Side-chain requirements of a minibinder for an importin N-terminal domain-containing protein

The starting design is an 83-residue minibinder that lays its first helix against an Importin N-terminal domain-containing protein from Bilateria, with support from its third helix. All structures and outcomes described here are model predictions, and none is an experimental result.

Target sequence: MPVGGYFENMSWFPDEDGIRQTLDLLHNSQSTDTNVQRVVHEKLNELNNVPDFNKYLAFILTNAGSESDSTRSLSGLILKNNLKSHFKRCPPELISYIKDGCLRCISDSSPMIRSIVGILITTIVTSDGIQNWPELLCNF

Starting binder sequence: SRAINLLYVRANIVRELPKEKIILKAILKNLERLQKDKSIKDPIIKRKIKKHAKIIRDFLYGGVSEITKKEIDELIELIKSLQ

Predicted structure:
Amino acid sequence: MPVGGYFENMSWFPDEDGIRQTLDLLHNSQSTDTNVQRVVHEKLNELNNVPDFNKYLAFILTNAGSESDSTRSLSGLILKNNLKSHFKRCPPELISYIKDGCLRCISDSSPMIRSIVGILITTIVTSDGIQNWPELLCNF
Amino acid sequence: SRAINLLYVRANIVRELPKEKIILKAILKNLERLQKDKSIKDPIIKRKIKKHAKIIRDFLYGGVSEITKKEIDELIELIKSLQ
Repeated sequence: MPVGGYFENMSWFPDEDGIRQTLDLLHNSQSTDTNVQRVVHEKLNELNNVPDFNKYLAFILTNAGSESDSTRSLSGLILKNNLKSHFKRCPPELISYIKDGCLRCISDSSPMIRSIVGILITTIVTSDGIQNWPELLCNF
Repeated sequence: SRAINLLYVRANIVRELPKEKIILKAILKNLERLQKDKSIKDPIIKRKIKKHAKIIRDFLYGGVSEITKKEIDELIELIKSLQ
């Protein structure tokens, strides 16, 4: 288990190719072509249990300000479903990453992004308990 | 009156800051799960959970115009006691 204290003090940062692939999936999932939608949904089902995929979803929701609100919101909804289904499989560092992003975006100027962040916060709290997220309470 | 205006300002601040509503909704869902949790046996704790769930629900959905800072502080103390 390679764990570097120096590396761990820096937030996970996405690879550009991983961002592009994830965005392509998100854009294609919004296609009106039923065959494209089916292929993408099958691919998303395969990726939804892969922790790095969930980090890309979180990054797009919380950091990709140049992307449309609809794309960012869809990223957050897929992430929410993965958390709700398989919270115990999520590595603690993924959960910490998502928590940090949620706190940064809880006051986002977009009502759509705030709504998705609220859904994620509720999902984490109902899965882990509010007592395990003291930073959320400090924001009162 | 002046007292009524102060209460409206406090309620408006909470309602106008969507962050607090988001957090209160999450807390409410957690409290609702805890009401069904049979491992919680202390009747004082169970009563506090029910009380604060009602306070939050009435504020978010029941037309109550405010939650006071004291009620929020008591809620936070309840949550800390559950650790």

Along helix 1, binder K19, I22 and I23 gather around target I106, while E20, I23, L24 and I27 meet target F140. Farther along, A26 and N30 rest on target V125, K29 lies against target T122, and R33 hydrogen-bonds to the backbone of target T126. From helix 3, I72 reaches target F140 and I79 contacts target I130, Q131 and L137. Throughout, residues numbered above 100 belong to the target and the rest to the binder. Each step mutates the parent, meaning the best design so far, and is compared with it.

For the I23F+A26F+N30M variant, the interface is predicted to bind worse. In the parent, I23 sits among target I106, L136, N139 and F140, A26 faces V125, and N30 touches V125 and I130. The variant has no reliable placement. Three larger side chains on one helical face may crowd the interface, although no single mutation can be blamed.

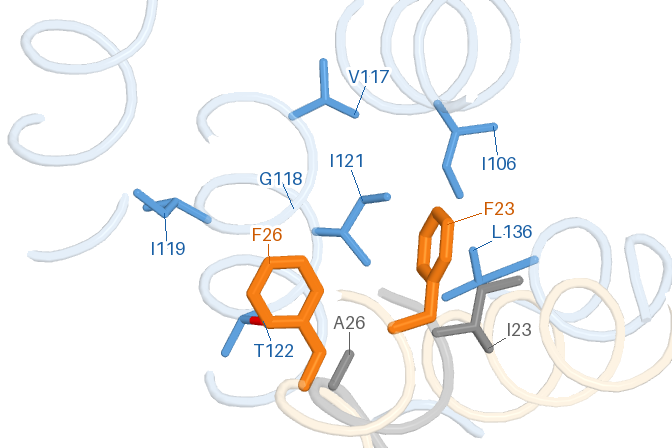
I23F and A26F, with the variant laid onto the parent's pose near target I106, I121, T122 and L136; old side chains are gray, new ones orange and target residues blue. These views use one predicted model apiece and draw its polar contacts as dashes; the discussion ignores those that don't recur across predictions.

The next step, I79L, likely disfavors complex formation. I79 lies against target I130, Q131 and L137, and with leucine the model cannot settle on a binding arrangement. Both residues are hydrophobic and equal in size, so the shape of the β-branched isoleucine probably matters.

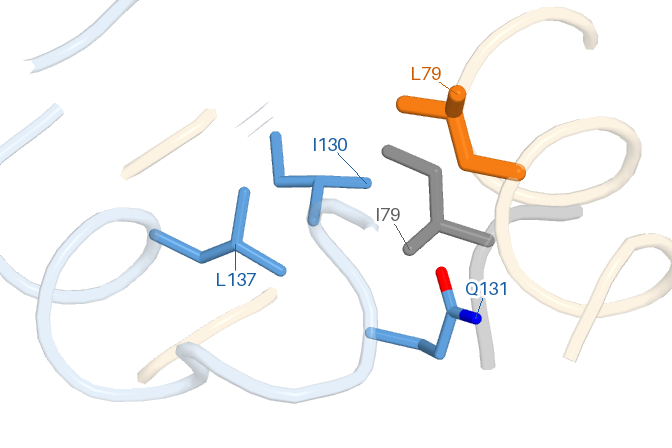
I79L beside target I130, Q131 and L137.

Predicted affinity after Q83N is about unchanged, and the parent is kept. The terminal Q83 touches target Q131 and hydrogen-bonds to its backbone, whereas the shorter asparagine only grazes Q131 and N132. That hydrogen bond appears to contribute little.

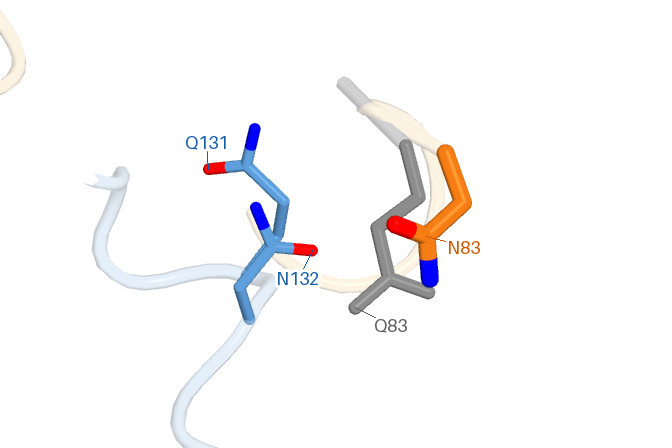
Q83N beside target Q131 and N132.

The K19P+I23R variant is modelled as binding worse. K19 had contacted target I106 and N139 and bonded to the N139 backbone; in a shifted pose, P19 meets R114 instead. R23 still touches I106, L136 and F140 and adds hydrogen bonds to the backbone of L136, C138 and N139. I27 gains L137, while K29 leaves T122. The new bonds may not repay the cost of a charge among nonpolar residues, or proline may disturb the helix.

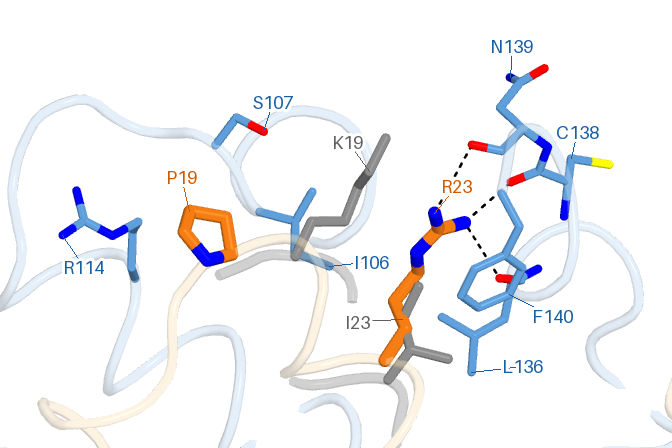
K19P and I23R among target I106, R114, L136, N139 and F140.

I23T+I27V+I76K likely works against complex formation, and it yields no dependable pose. Threonine and valine shrink two isoleucines that cover target I106, L136, I130 and F140, while lysine replaces a helix 3 residue with no stable target contact. Lost hydrophobic coverage is a plausible cause, as is an effect of K76 on the binder's own fold.

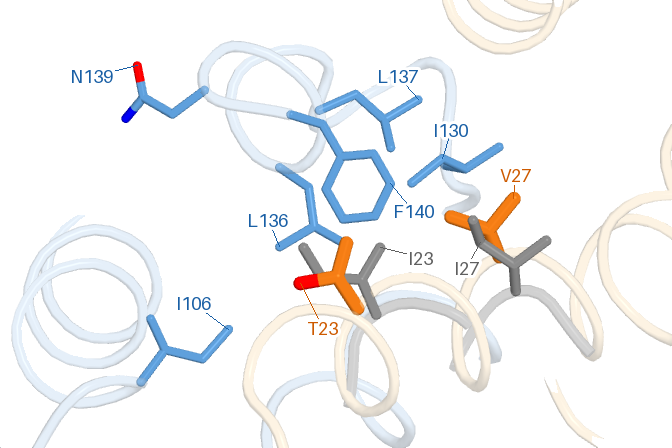
I23T and I27V near target I106, I130, L136 and F140.

With N30R, predicted affinity is sharply reduced. N30 fits against target V125 and I130, and the arginine variant cannot be placed with confidence. Because this mutation comes alone, it suggests that a long, charged side chain is poorly suited to the spot beside these two nonpolar residues.

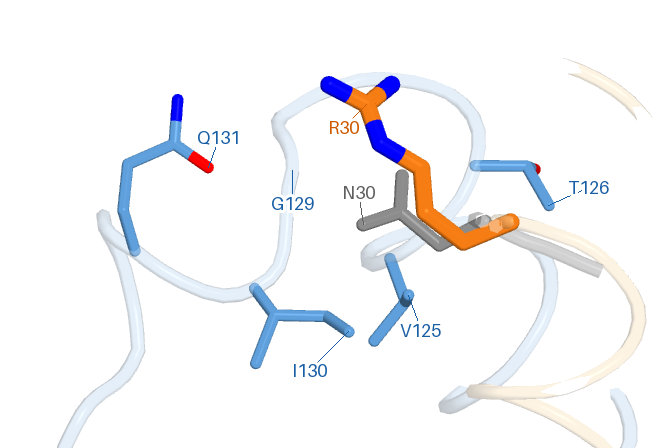
N30R near target V125, T126, G129 and I130.

For K19F+I23L+K29Y, the interface is expected to bind far worse. Aromatic rings replace the lysines that met target I106, N139 and T122, and leucine changes the branching at position 23. The resulting pose is too uncertain to separate these effects, but added hydrophobic bulk is evidently not sufficient here.

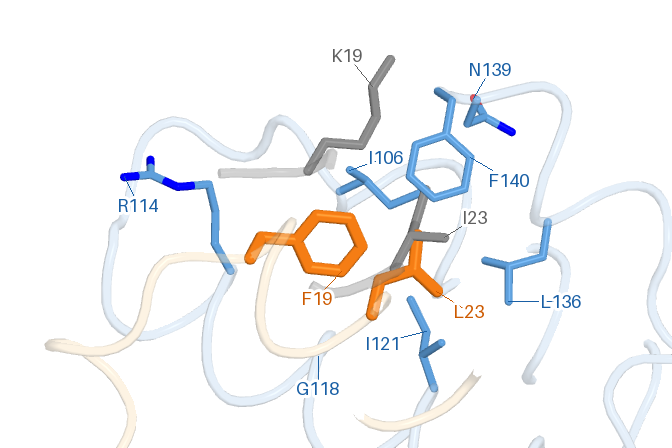
K19F and I23L near target I106, L136, N139 and F140.

E20W likely hinders complex formation. E20 rests against target F140, where tryptophan could in principle add aromatic packing, yet no well-defined complex emerges. The indole may be too large for this position, though the contacts cannot confirm it.

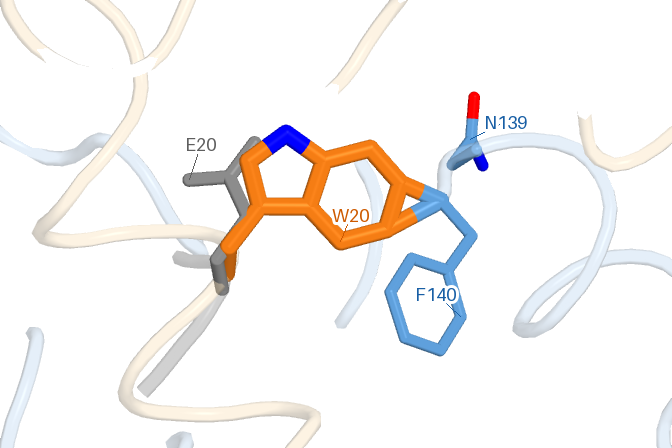
E20W beside target N139 and F140.

Predicted affinity after K25R+K29A is greatly improved, and this variant becomes the parent. Position 25 has no persistent target contact as either residue. K29 had pressed on target T122, whereas A29 only brushes T122 and T126, and neighboring N30 gains a hydrogen bond to the I130 backbone. Removing the long lysine may let the helix seat more closely, although the two mutations are not tested apart.

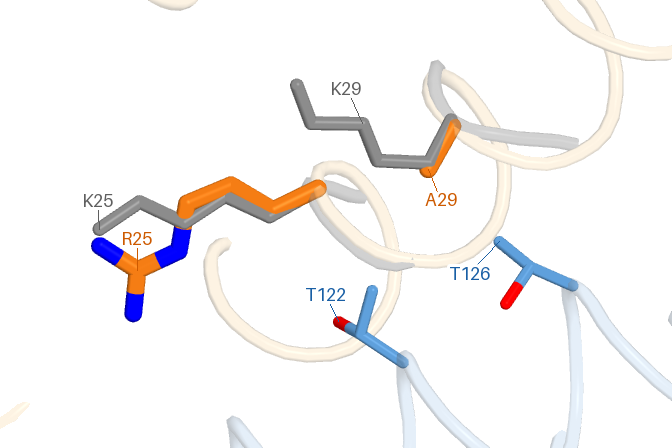
K25R and K29A, with target T122 and T126.

The Y8K variant is predicted to bind about as well as the parent and is not adopted. Neither tyrosine nor lysine engages the target from this early part of helix 1. The pose moves, bringing binder V14 onto target P111 and I27 onto F140, with no evident net benefit.

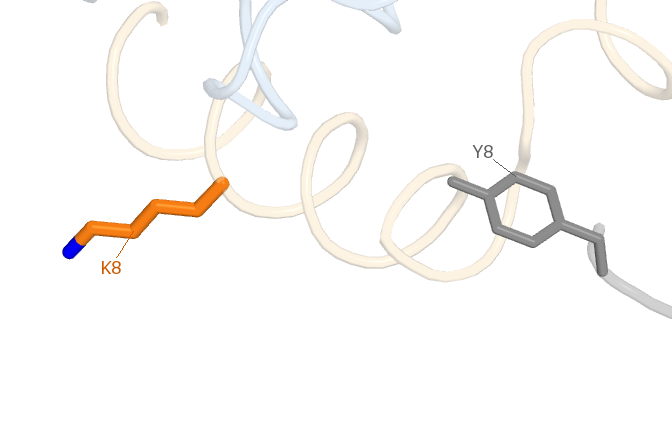
Y8K, with the old binder laid onto the new pose and no target residue near enough to be drawn.

R33K likely favors complex formation, and it is carried forward. Lysine keeps both the positive charge and the hydrogen bond that arginine made to the backbone of target T126, while the pose shifts. The smaller amino group may fit more easily, but the contacts themselves do not explain the gain.

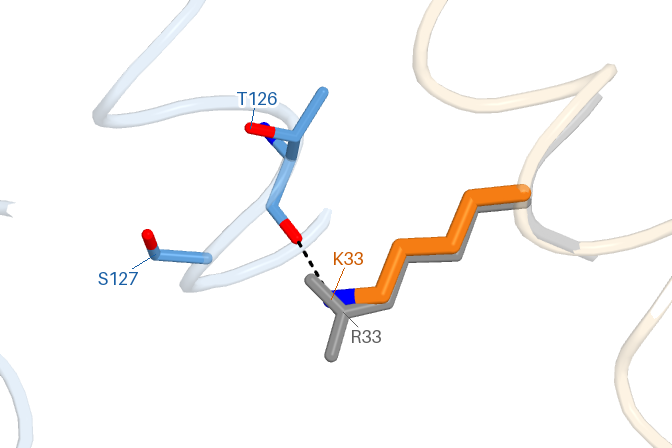
R33K beside target T126 and S127.

After I13G+P18E+N30H, predicted affinity is improved, and all three mutations enter the parent. Position 13 stays clear of the target. P18 had no lasting contact, but in the shifted pose E18 forms a salt bridge with target R114. H30 retains the asparagine's contacts with V125 and I130, including the backbone hydrogen bond, and also reaches G129. Charge pairing and a compact polar ring are both plausible contributors, and neither can be credited alone.

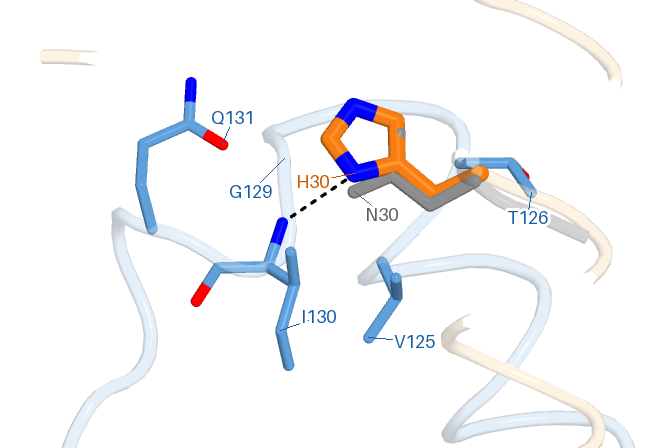
N30H among target V125, G129 and I130.

For E20L, the modelled interface binds essentially no differently, so the parent stands. E20 by now only skims target F140; leucine lies against both N139 and F140, and binder K19 gains a hydrogen bond to N139. Extra contact at this apparently peripheral position seems to be worth little.

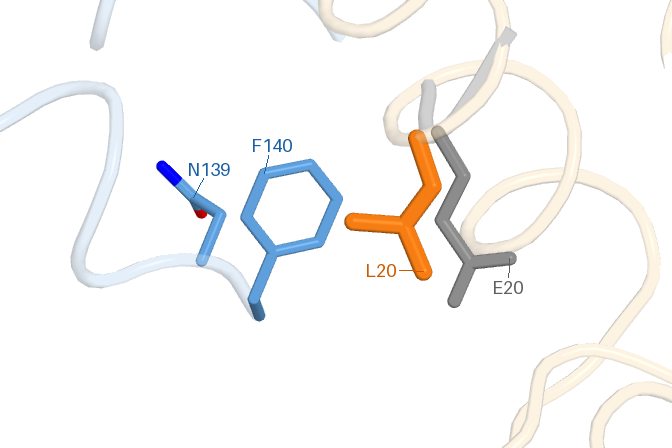
E20L beside target N139 and F140.

I27F+Q83E likely disfavors the complex. F27 keeps the isoleucine's contacts with target I130 and F140 and adds L137. E83 contacts and hydrogen-bonds to Q131, which Q83 had scarcely reached. Binder K19 also bonds to N139, and E20 settles on F140. These added contacts do not account for the decline, which might reflect strain from the larger ring or a cost of the new charge.

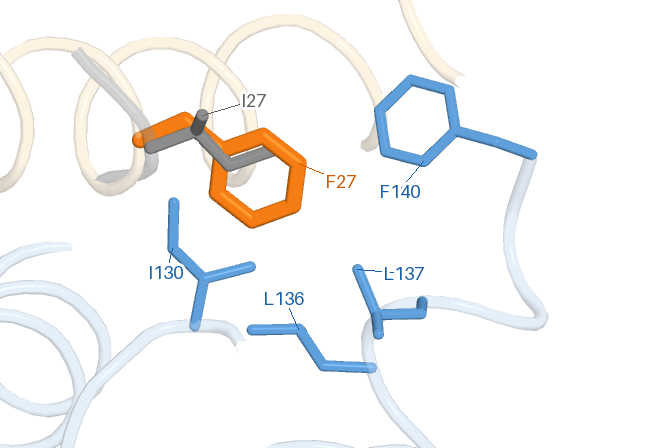
I27F among target I130, L137 and F140.

Computed affinity after K33E+I79L is much reduced. E33 still touches target T126 but loses the backbone hydrogen bond, as expected when a carboxylate, unable to donate to a carbonyl, replaces an amino group. L79 keeps I130 but lets go of Q131 and L137. Leucine was already unfavorable alone on the starting design, so both mutations may contribute.

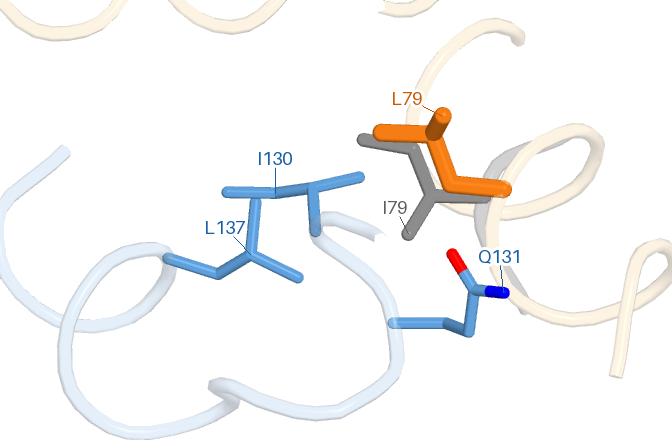
I79L near target I130, Q131 and L137.

The A26F+I27W variant is predicted to bind far worse, with no trustworthy pose. In the parent, A26 nestles against target I121, T122 and V125, and I27 lies between I130 and F140. A site that a methyl group already fills probably has little room for a ring, and tryptophan next door may add to the crowding.

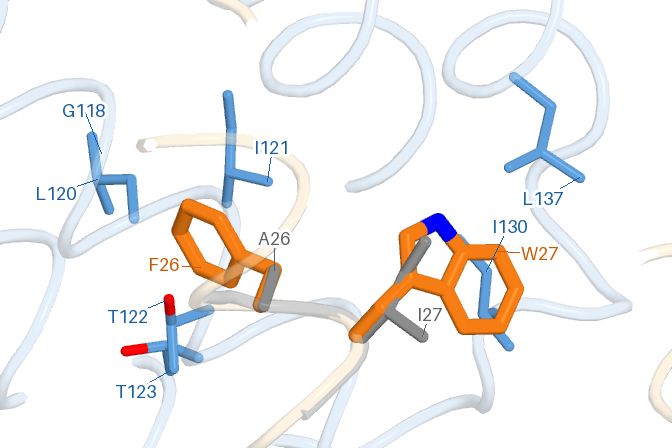
A26F and I27W, with the variant laid onto the parent's pose near target I121, T122, I130 and L137.

I23V+H30N+I79K likely disfavors complex formation strongly. V23 holds target L136 and F140 but no longer reaches I106. N30 keeps only V125, giving up G129, I130 and the backbone hydrogen bond. K79 retains I130 and Q131 but loses L137. The interface thins at all three positions, and the penalty may be shared among them.

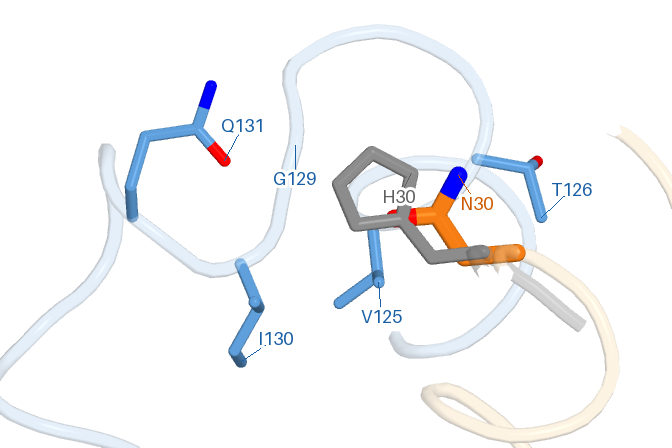
H30N near target V125, G129 and I130.

With I23E+K33M, expected affinity falls steeply, and the binder's placement becomes uncertain. Glutamate puts a charge where I23 met target I106, L136 and F140, and methionine lacks the donor with which K33 bonded to the T126 backbone. Either mismatch could be responsible.

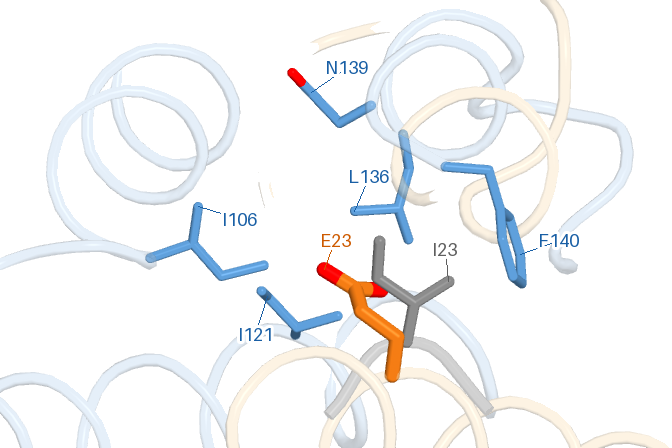
I23E, with the variant laid onto the parent's pose near target I106, L136 and F140.

For E18P+A26R+H30F, the interface is predicted to bind far worse, and no convincing pose is found. Proline removes the acid paired with target R114, arginine introduces bulk and charge against I121, T122 and V125, and phenylalanine cannot make histidine's side-chain hydrogen bonds near I130. Their individual costs remain unresolved.

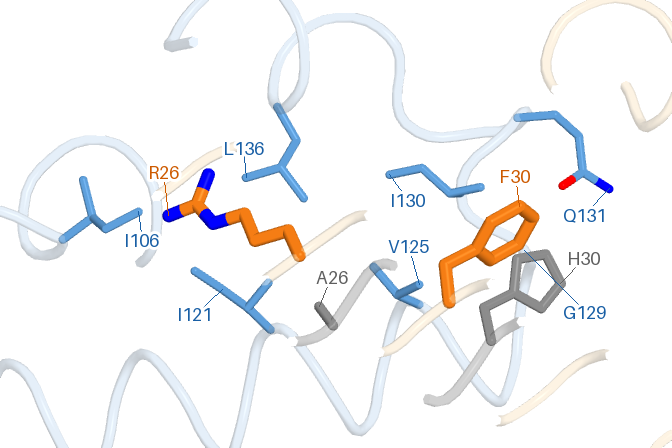
A26R and H30F, with the variant laid onto the parent's pose near target I121, V125, G129 and I130.

The best design overall therefore carries I13G+P18E+K25R+K29A+N30H+R33K. It is predicted to bind far better than the starting design, through a confidently modelled interface.

Final binder sequence: SRAINLLYVRANGVRELEKEKIILRAILAHLEKLQKDKSIKDPIIKRKIKKHAKIIRDFLYGGVSEITKKEIDELIELIKSLQ

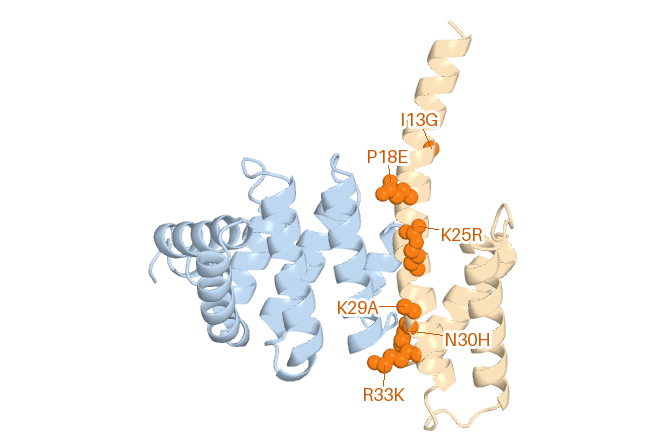
The final complex, with the target pale blue, the binder pale orange and side chains that differ from the start as orange spheres.

For this target, the predictions favor a closely fitted hydrophobic face with polar contacts toward each end. Binder I23 covers target I106, L136 and F140, flanked by K19, I22 and L24. I27 spans I130 and F140, and I79 meets I130, Q131 and L137. Every variant replacing one of these three isoleucines fares worse, though only position 79 is tested alone. Facing target I121, T122 and V125, the predictions favor a small residue such as A26, and alanine at nearby position 29 accompanies the largest gain.

Among the polar positions, the favored design places an acid at 18 against target R114, which also has the like-charged binder R15 close by. It uses a compact hydrogen-bonding residue at 30 for the I130 backbone, and lysine in preference to arginine at 33 for the T126 backbone. Positions 8, 20 and 83 each tolerate a substitution without predicted benefit. The predictions argue against arginine at 30, tryptophan at 20 and leucine at 79, and, less directly, against bulk at 26 and 27, charge at 23 and loss of the donor at 33.